Substitutions in an antibody Fv against a bacterial hemerythrin-like domain-containing protein

Target sequence: MKFTIPLPLQHEHEALHEELRLATQAEGEVGEAAKTLAQLMHPHFVKEDQFALPPLGLLAALARGEWSAEMAEVLTLTDQLEAELPQMLAEHKAIVAALNTLRDAAARTGRSDIVTFAEALTEHARTEEEVMYPAAVLVGQVVRQRLSPRAPTAE

Starting Fv, numbered sequentially along each chain: VH: QVQLQESGPGLVKPSETLSLTCSVSGGSDKYDSDTWIRQPPGKGLEWVGYITWDWLENYNPSLKSRITISVAPSKNHFSLELTSMTAADTAVYYCARFPEYPKDAKYYWGQGTLVTVSS VL: DIVMTQSPVSLPVTPGEPASISCNSSQSLLDSSGNNDLDWYLQKPGQSPKLMIYLASNRGFGVPDRFSGSGSGTDFTLKISRVEAEDVGVYYCMQRVQPPQTFGPGTRVDIK

Computed backbone of the complex, before any changes:
Amino acid sequence: MKFTIPLPLQHEHEALHEELRLATQAEGEVGEAAKTLAQLMHPHFVKEDQFALPPLGLLAALARGEWSAEMAEVLTLTDQLEAELPQMLAEHKAIVAALNTLRDAAARTGRSDIVTFAEALTEHARTEEEVMYPAAVLVGQVVRQRLSPRAPTAE
Amino acid sequence: QVQLQESGPGLVKPSETLSLTCSVSGGSDKYDSDTWIRQPPGKGLEWVGYITWDWLENYNPSLKSRITISVAPSKNHFSLELTSMTAADTAVYYCARFPEYPKDAKYYWGQGTLVTVSS
Amino acid sequence: DIVMTQSPVSLPVTPGEPASISCNSSQSLLDSSGNNDLDWYLQKPGQSPKLMIYLASNRGFGVPDRFSGSGSGTDFTLKISRVEAEDVGVYYCMQRVQPPQTFGPGTRVDIK
Repeated sequence: MKFTIPLPLQHEHEALHEELRLATQAEGEVGEAAKTLAQLMHPHFVKEDQFALPPLGLLAALARGEWSAEMAEVLTLTDQLEAELPQMLAEHKAIVAALNTLRDAAARTGRSDIVTFAEALTEHARTEEEVMYPAAVLVGQVVRQRLSPRAPTAE
Repeated sequence: QVQLQESGPGLVKPSETLSLTCSVSGGSDKYDSDTWIRQPPGKGLEWVGYITWDWLENYNPSLKSRITISVAPSKNHFSLELTSMTAADTAVYYCARFPEYPKDAKYYWGQGTLVTVSS
Repeated sequence: DIVMTQSPVSLPVTPGEPASISCNSSQSLLDSSGNNDLDWYLQKPGQSPKLMIYLASNRGFGVPDRFSGSGSGTDFTLKISRVEAEDVGVYYCMQRVQPPQTFGPGTRVDIK
């Protein structure tokens, strides 16, 4: 079974990815700061695309009480997310620091479009930490509980 | 099967711009980097630069202001432009597509094309 | 920039005997996934480089099992357990852990 990142989130990631690409083409200190940021973002985007965010594609179905045996395949992804989560959070710290550098360089050179981008990506990283990653982990917990032969505790 | 082939002029005059194209057949993985590497006659390999799967460009600092690498949206070709050519730029130029995620054995190289800079 | 060095510069070999090539980097080649991002290439005269080893220790497609790679961090070794005539050429190590990506200067392997 193939798990797909929810469409609104795919669109947001595509937009942020394109804005990052354009920022790396800027002249001077802004372009250099954007390239430093992109080096940190590059492997991070892959982790999100490959395993961290696709489990969110089950949220609507699971919330409606829907179940299929193929959903158990998501545990490969959610187990990987749980194992890598401390590293991904550390990557967010480095990314936010690089975003602050980019934002400051953009402000000094009048690039308000890049200031807006840096602020949007900072907020996106916060949303991932506070909402999206926890939700993906919970998807795996719900799926694993449905596979367990023991009765769930009174929750 | 993935195959890469360089095309472009074999002879370039000093101060002119080199333009090379790498044609790619056989498809691509999602997370590849599109790379140019050169080798002056009798010398070692030198990385010129790449463009990543998410269109991030990175260039050899010694050549940085003279390089442009671009990739077609379809990923079926990518290019190198190198401005202000000198005799020091005489080399065999290779295109390559390297795996990034996962990093596996799917490394693809072109045959190489000799570019001579001669007045 | 990560500086790559190789030793020896030239390695004359006798067919059937082992050979060993060293590669050293000025910085660790360990990436964020815990892999040593070092590749070994063999370049025969007039040909493109051929991938022999990737991620320090994995053989490329069609590479005979007499080739092995080892090492970690900054020190890496390519070994040929029994050299054959087809193994002659120039061996390059390459790091891909960070731009600019860099090659070692090469080790020329020739039959005595």

Every structure and outcome here reflects how a computational model saw the interface, and none was measured at the bench.

1. Heavy L56E + light P99N was predicted to bind worse than the starting design. Heavy L56, in CDR-H2, had packed against target T24 and A38, and light P99, in CDR-L3, against target Q39. The variant could not be placed reliably. A carboxylate may suit the leucine's site poorly, but either substitution could have been responsible.

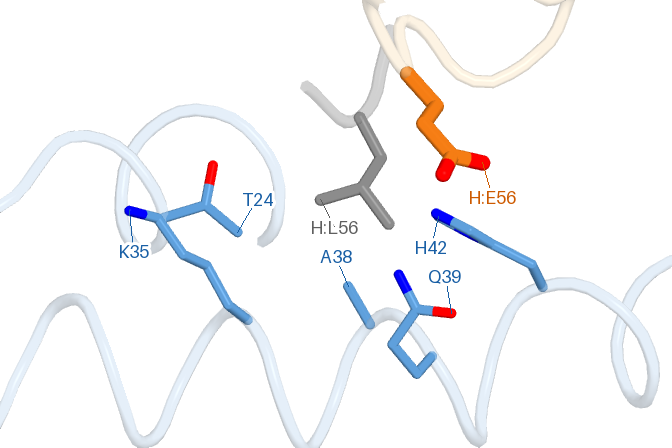
Heavy L56E near target T24, K35, A38, Q39 and H42, with the old side chain gray, the new one orange and target residues blue. Dashes in these pictures mark polar contacts in a single prediction; the text follows the consensus of the predictions, so the two can differ.

2. Light N58K left predicted binding about the same. Neither asparagine nor lysine at this CDR-L2 position made steady contact with the target, so the added charge had no evident partner. Some CDR-H2 contacts shifted, but the starting design remained the best design so far.

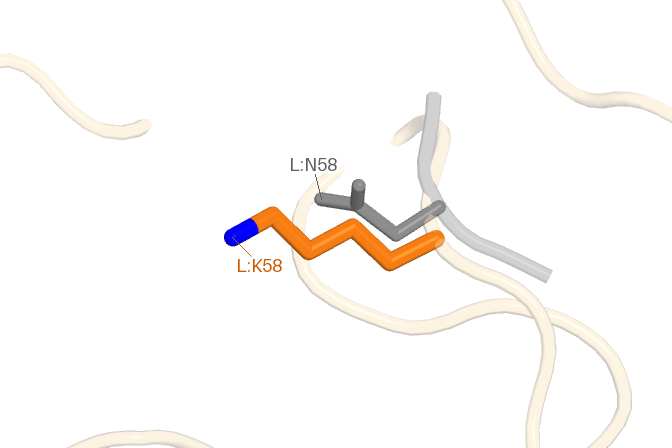
Light N58K, with no target residue close enough to draw.

3. Heavy A105P + light L30V was predicted to boost binding, and both substitutions were carried forward. Neither position, in CDR-H3 and CDR-L1 respectively, held a steady contact before or after. Elsewhere, heavy L56 traded target T24 for Q39 and H42, and heavy E100 gained a hydrogen bond to target H42, while heavy K64 lost its salt bridge to target E32. Proline may have stiffened CDR-H3, though its share cannot be separated from the valine's.

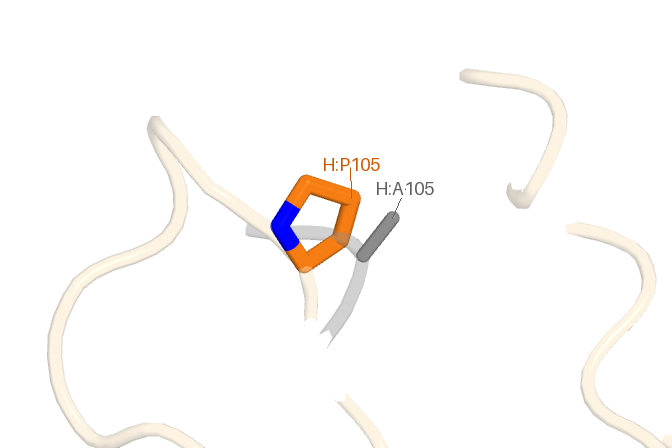
Heavy A105P, with no target residue within drawing range.

4. For heavy Y31V + light S32E + light S33G, the prediction was much worse binding, with no dependable pose. Heavy Y31, in CDR-H1, had packed on target V46 and D49 and hydrogen-bonded to D49. In CDR-L1, light S32 and S33 had hydrogen-bonded to target K47 and E84, respectively. Valine lacks tyrosine's reach and hydroxyl, and glycine has no side chain, so several losses may have combined.

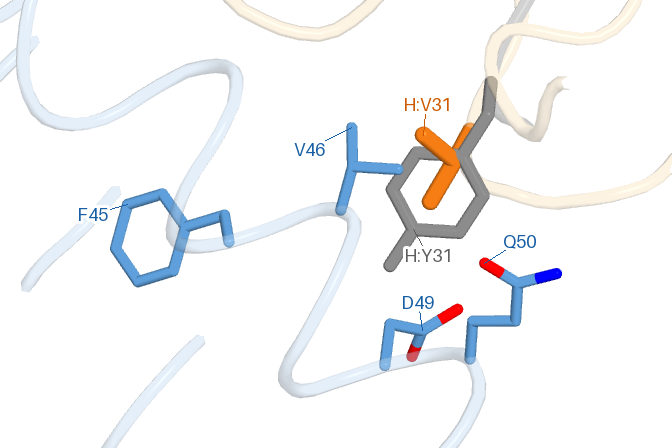
Heavy Y31V beside target F45, V46, D49 and Q50.

5. Heavy D54L + light S33G was predicted to diminish binding sharply, and the complex became uncertain. Heavy D54, in CDR-H2, had lain against target H17 and H42, hydrogen-bonding to the latter. A branched hydrophobic side chain may have crowded these histidines, but the glycine also removed the light-chain hydroxyl near target E84.

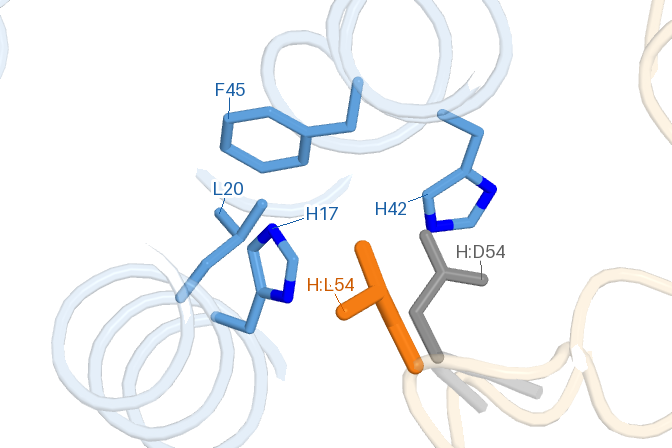
Heavy D54L with target H17, L20, H42 and F45.

6. Heavy W53T + heavy L56M + light S33R was predicted to bind far worse. Heavy W53, in CDR-H2, had covered target H17, H42 and F45, an aromatic surface that threonine is probably too small to span. The packing of heavy L56 and the hydrogen bond of light S33 were also at stake, and without a trustworthy pose the loss could not be apportioned.

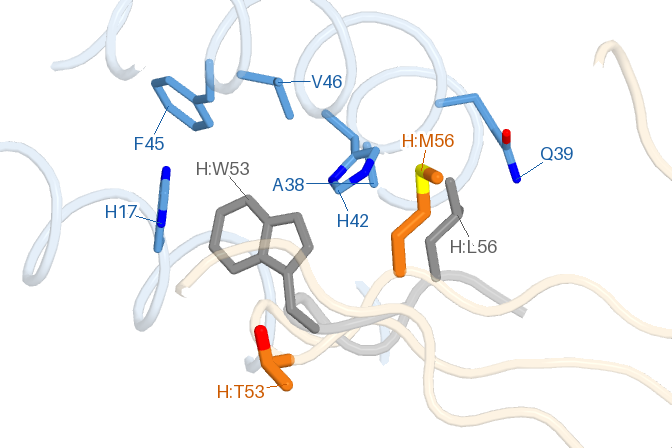
Heavy L56M and W53T among target H17, A38, Q39, H42, F45 and V46.

7. With heavy W53L + heavy N58Y + heavy E100S, predicted binding fell steeply and no convincing arrangement emerged. Leucine kept hydrophobic character at heavy 53 but gave up the broad indole ring. Heavy N58, in CDR-H2, had hydrogen-bonded to target Q39, and heavy E100 to target H42. Tyrosine may have been too bulky for the first role and serine too short for the second.

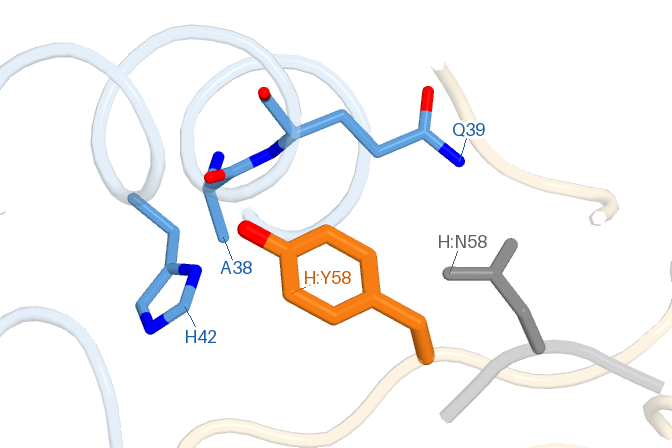
Heavy N58Y next to target A38, Q39 and H42.

8. Heavy E57D + heavy Y101L + light S33R was predicted to bind much worse, and its placement was unresolved. Heavy E57 had only grazed target Q39, whereas heavy Y101, in CDR-H3, had packed on target V46 and Q50. Losing the tyrosine could have mattered, as could putting a long arginine in place of the serine that bonded to target E84.

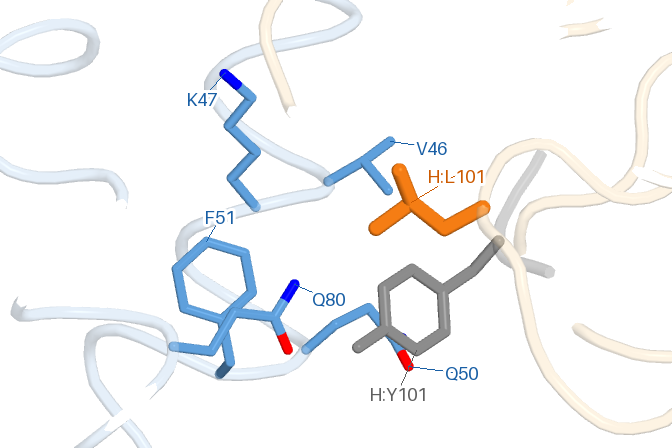
Heavy Y101L with target V46, K47, Q50, F51 and Q80.

9. Heavy D34N was predicted to bind better and was kept in the best design so far. This CDR-H1 position made no steady target contact as either residue, so the contacts did not explain the gain. Removing a charge with little change in shape may have helped the Fv's own structure.

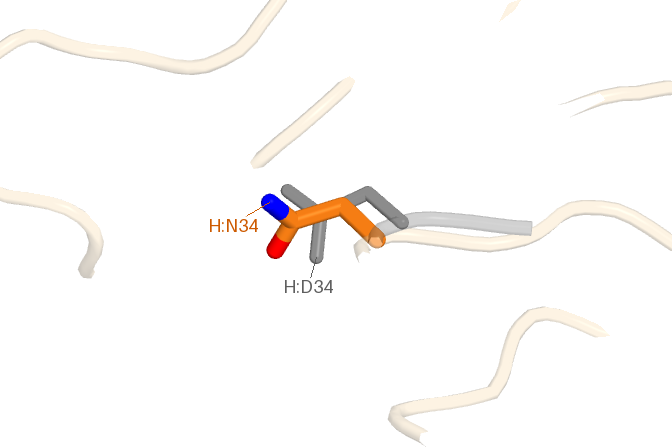
Heavy D34N, with no target residue near enough to show.

10. Heavy D32L + heavy D54G + heavy D104N was predicted to boost binding, and all three were retained. Only D54 had been in steady contact, with target H17 and H42, and glycine gave that up. Its neighbors stepped in: heavy W53 gained a hydrogen bond to target H42 and packing on F45, and heavy W55 a hydrogen bond to target H17. Heavy Y31 lost target Q50, and heavy Y101 its bond to target Q80. Unlike the leucine of design 5, glycine may have let the tryptophans settle, although removing the other aspartates could equally have helped.

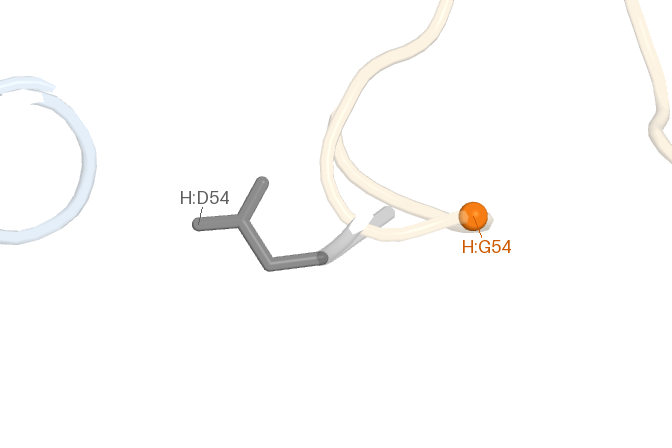
Heavy D54G, with no target residue close enough to appear.

11. Heavy E100Y + light S32N was predicted to diminish binding greatly, leaving no reliable model of the complex. Heavy E100 had packed on and hydrogen-bonded to target H42, while light S32 had bonded to target K47 and rested on Q87. Both replacements can form hydrogen bonds, but their larger size may have spoiled the geometry.

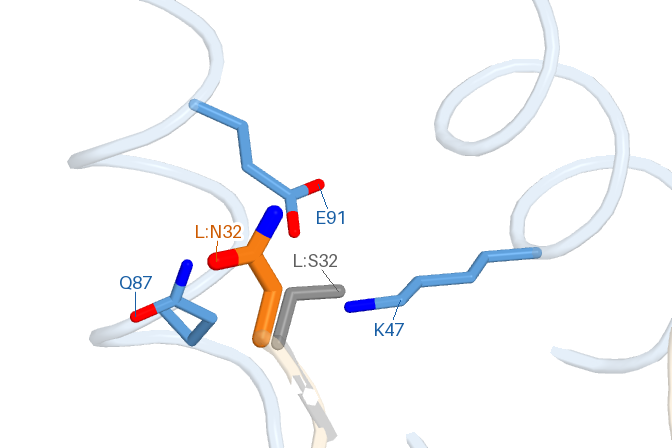
Light S32N near target K47, Q87 and E91.

12. Heavy K103P + light V30L + light Q101W was predicted to bind worse. Proline removed the hydrogen bond from heavy K103, in CDR-H3, to target Q80, and neither light-chain position made steady contact before or after. Heavy Y101 shifted from target Q50 to K47 and Q80. The lost lysine bond or a reshaped loop could explain the decline, though indirect light-chain effects remained possible.

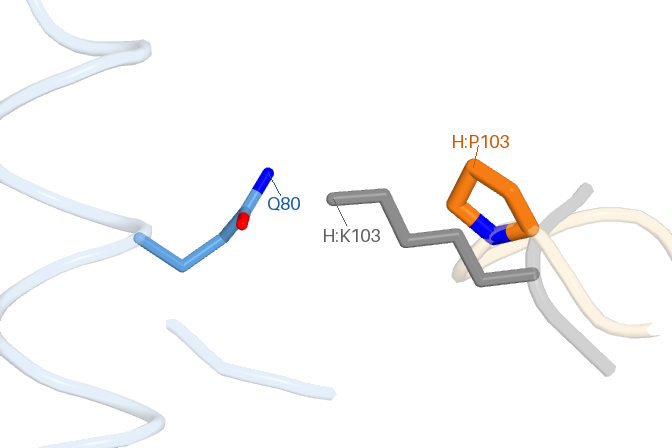
Heavy K103P and target Q80.

13. Heavy W55T + heavy N58T + light S33Q brought a large drop in predicted binding. Heavy W55 had spread across target H17, L20, R21, T24 and A38, whereas threonine reached only R21 and T24. Heavy T58 lacked the bond to target Q39, and light Q33 merely packed on target E84 where serine had hydrogen-bonded to both K47 and E84. Heavy W53 moved from target H42 and F45 toward R21. A new salt bridge from heavy K30 to target E14 apparently could not compensate.

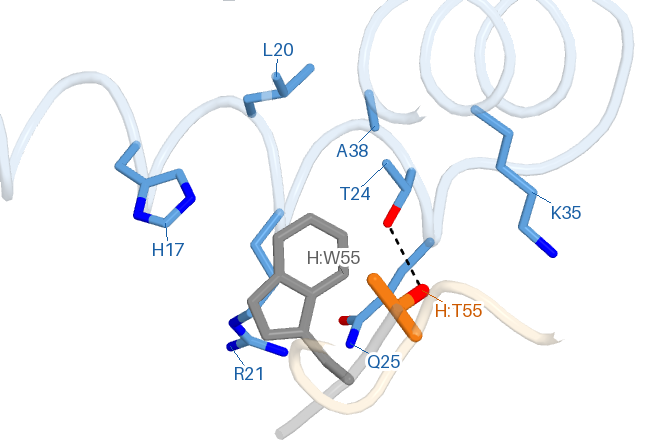
Heavy W55T with target H17, L20, R21, T24, Q25, K35 and A38.

14. Heavy T52P + light S33N was predicted to bind far worse, and the Fv found no secure position. Heavy T52 had packed on target H42, and proline may have distorted CDR-H2 just ahead of its tryptophans. Asparagine may also have failed to reproduce the serine's link between target K47 and E84.

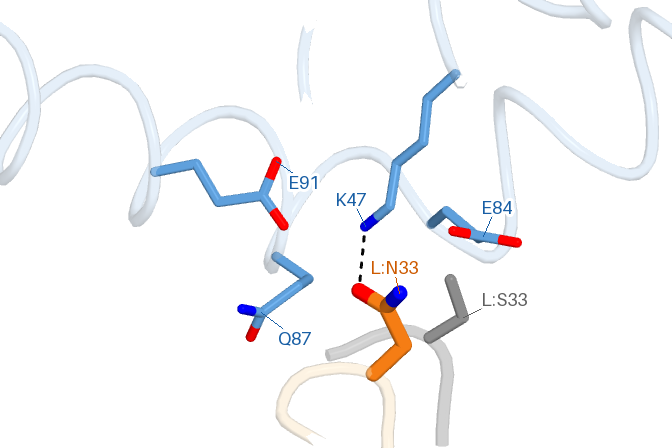
Light S33N among target K47, E84, Q87 and E91.

15. Heavy Y101F + light S33R was predicted to diminish binding severely, with no credible pose. Heavy Y101 had packed on target Q50 and F51, which phenylalanine should also be able to do. That cast suspicion on the arginine, large and positively charged beside target K47, although a role for the tyrosine hydroxyl was not excluded.

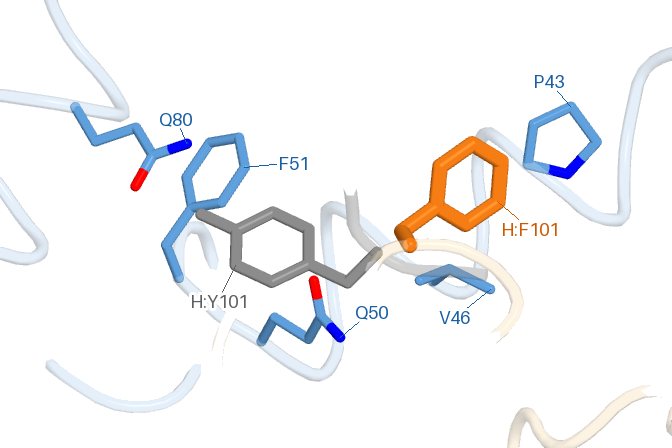
Heavy Y101F near target P43, V46, Q50, F51 and Q80.

16. Heavy L56E by itself was predicted to bind much worse. Leucine had nestled against target A38, Q39 and H42, and with glutamate the pose became indeterminate. The likely cost was forcing a charge into a site suited to nonpolar packing, which also fits design 1.

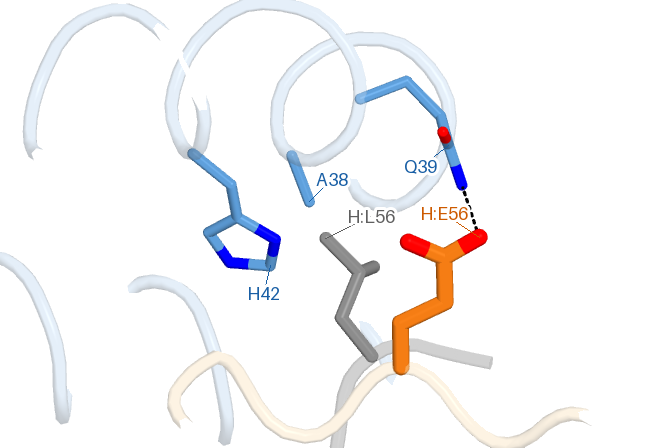
Heavy L56E facing target A38, Q39 and H42.

17. Heavy L56M was predicted to bind worse. Methionine packed on the same target residues as leucine, A38, Q39 and H42. However, heavy W55 lost its bond to target H17 and its packing on T24, and the heavy E57 backbone lost its bond to target Q39, despite some new CDR-H3 contacts. Leucine's compact, branched shape seemed to matter as well as its hydrophobicity.

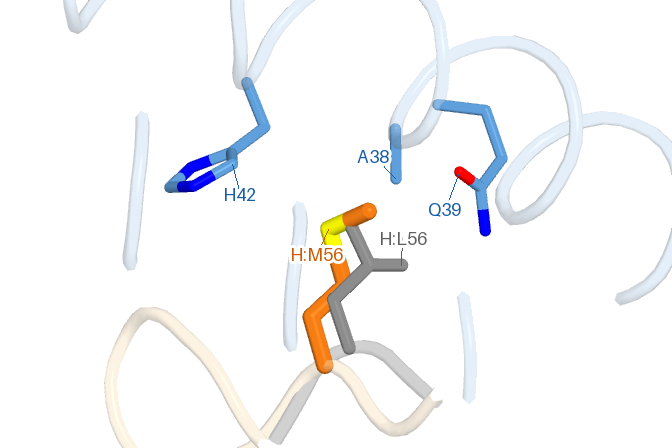
Heavy L56M against target A38, Q39 and H42.

The best design overall was design 10, carrying heavy D32L + D34N + D54G + D104N + A105P and light L30V. It had a confidently modelled interface and was predicted to bind far better than the start.

Its sequence: VH: QVQLQESGPGLVKPSETLSLTCSVSGGSDKYLSNTWIRQPPGKGLEWVGYITWGWLENYNPSLKSRITISVAPSKNHFSLELTSMTAADTAVYYCARFPEYPKNPKYYWGQGTLVTVSS VL: DIVMTQSPVSLPVTPGEPASISCNSSQSLVDSSGNNDLDWYLQKPGQSPKLMIYLASNRGFGVPDRFSGSGSGTDFTLKISRVEAEDVGVYYCMQRVQPPQTFGPGTRVDIK

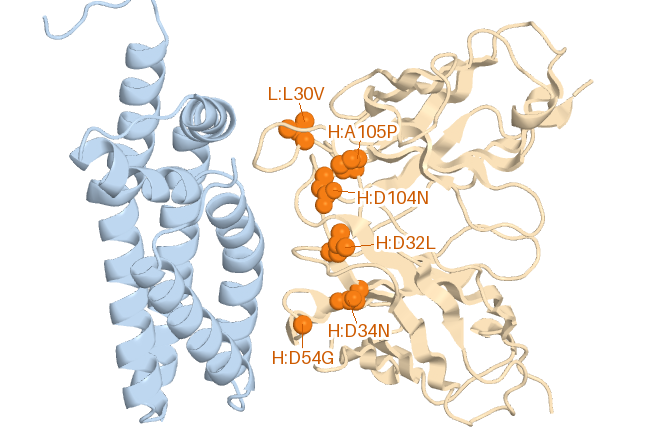
The whole final complex, with the target pale blue, the binder pale orange and side chains that differ from the start as orange spheres.

On this largely helical site, the predictions favored a core built on CDR-H2. That meant large aromatics at heavy 53, over target H17, L20, M41, H42 and F45, and at heavy 55, along target H17 to T24. It also meant leucine at heavy 56, against target A38, Q39 and H42. Heavy T52 and E100 surrounded target H42, and heavy N58 and the E57 backbone hydrogen-bonded to target Q39. Farther out, the favored design used tyrosines at heavy 31 and 101 for target V46, D49, Q50 and F51, lysine at heavy 103 for target Q80, and small hydroxyls at light 32 and 33 for target K47 and E84.

The predictions argued most directly against glutamate or methionine at heavy 56. Shrinking either tryptophan or replacing either serine also accompanied large predicted losses, though always alongside other substitutions. The predicted gains came from keeping those contact residues and changing positions that ended up without steady target contact, often by removing an aspartate.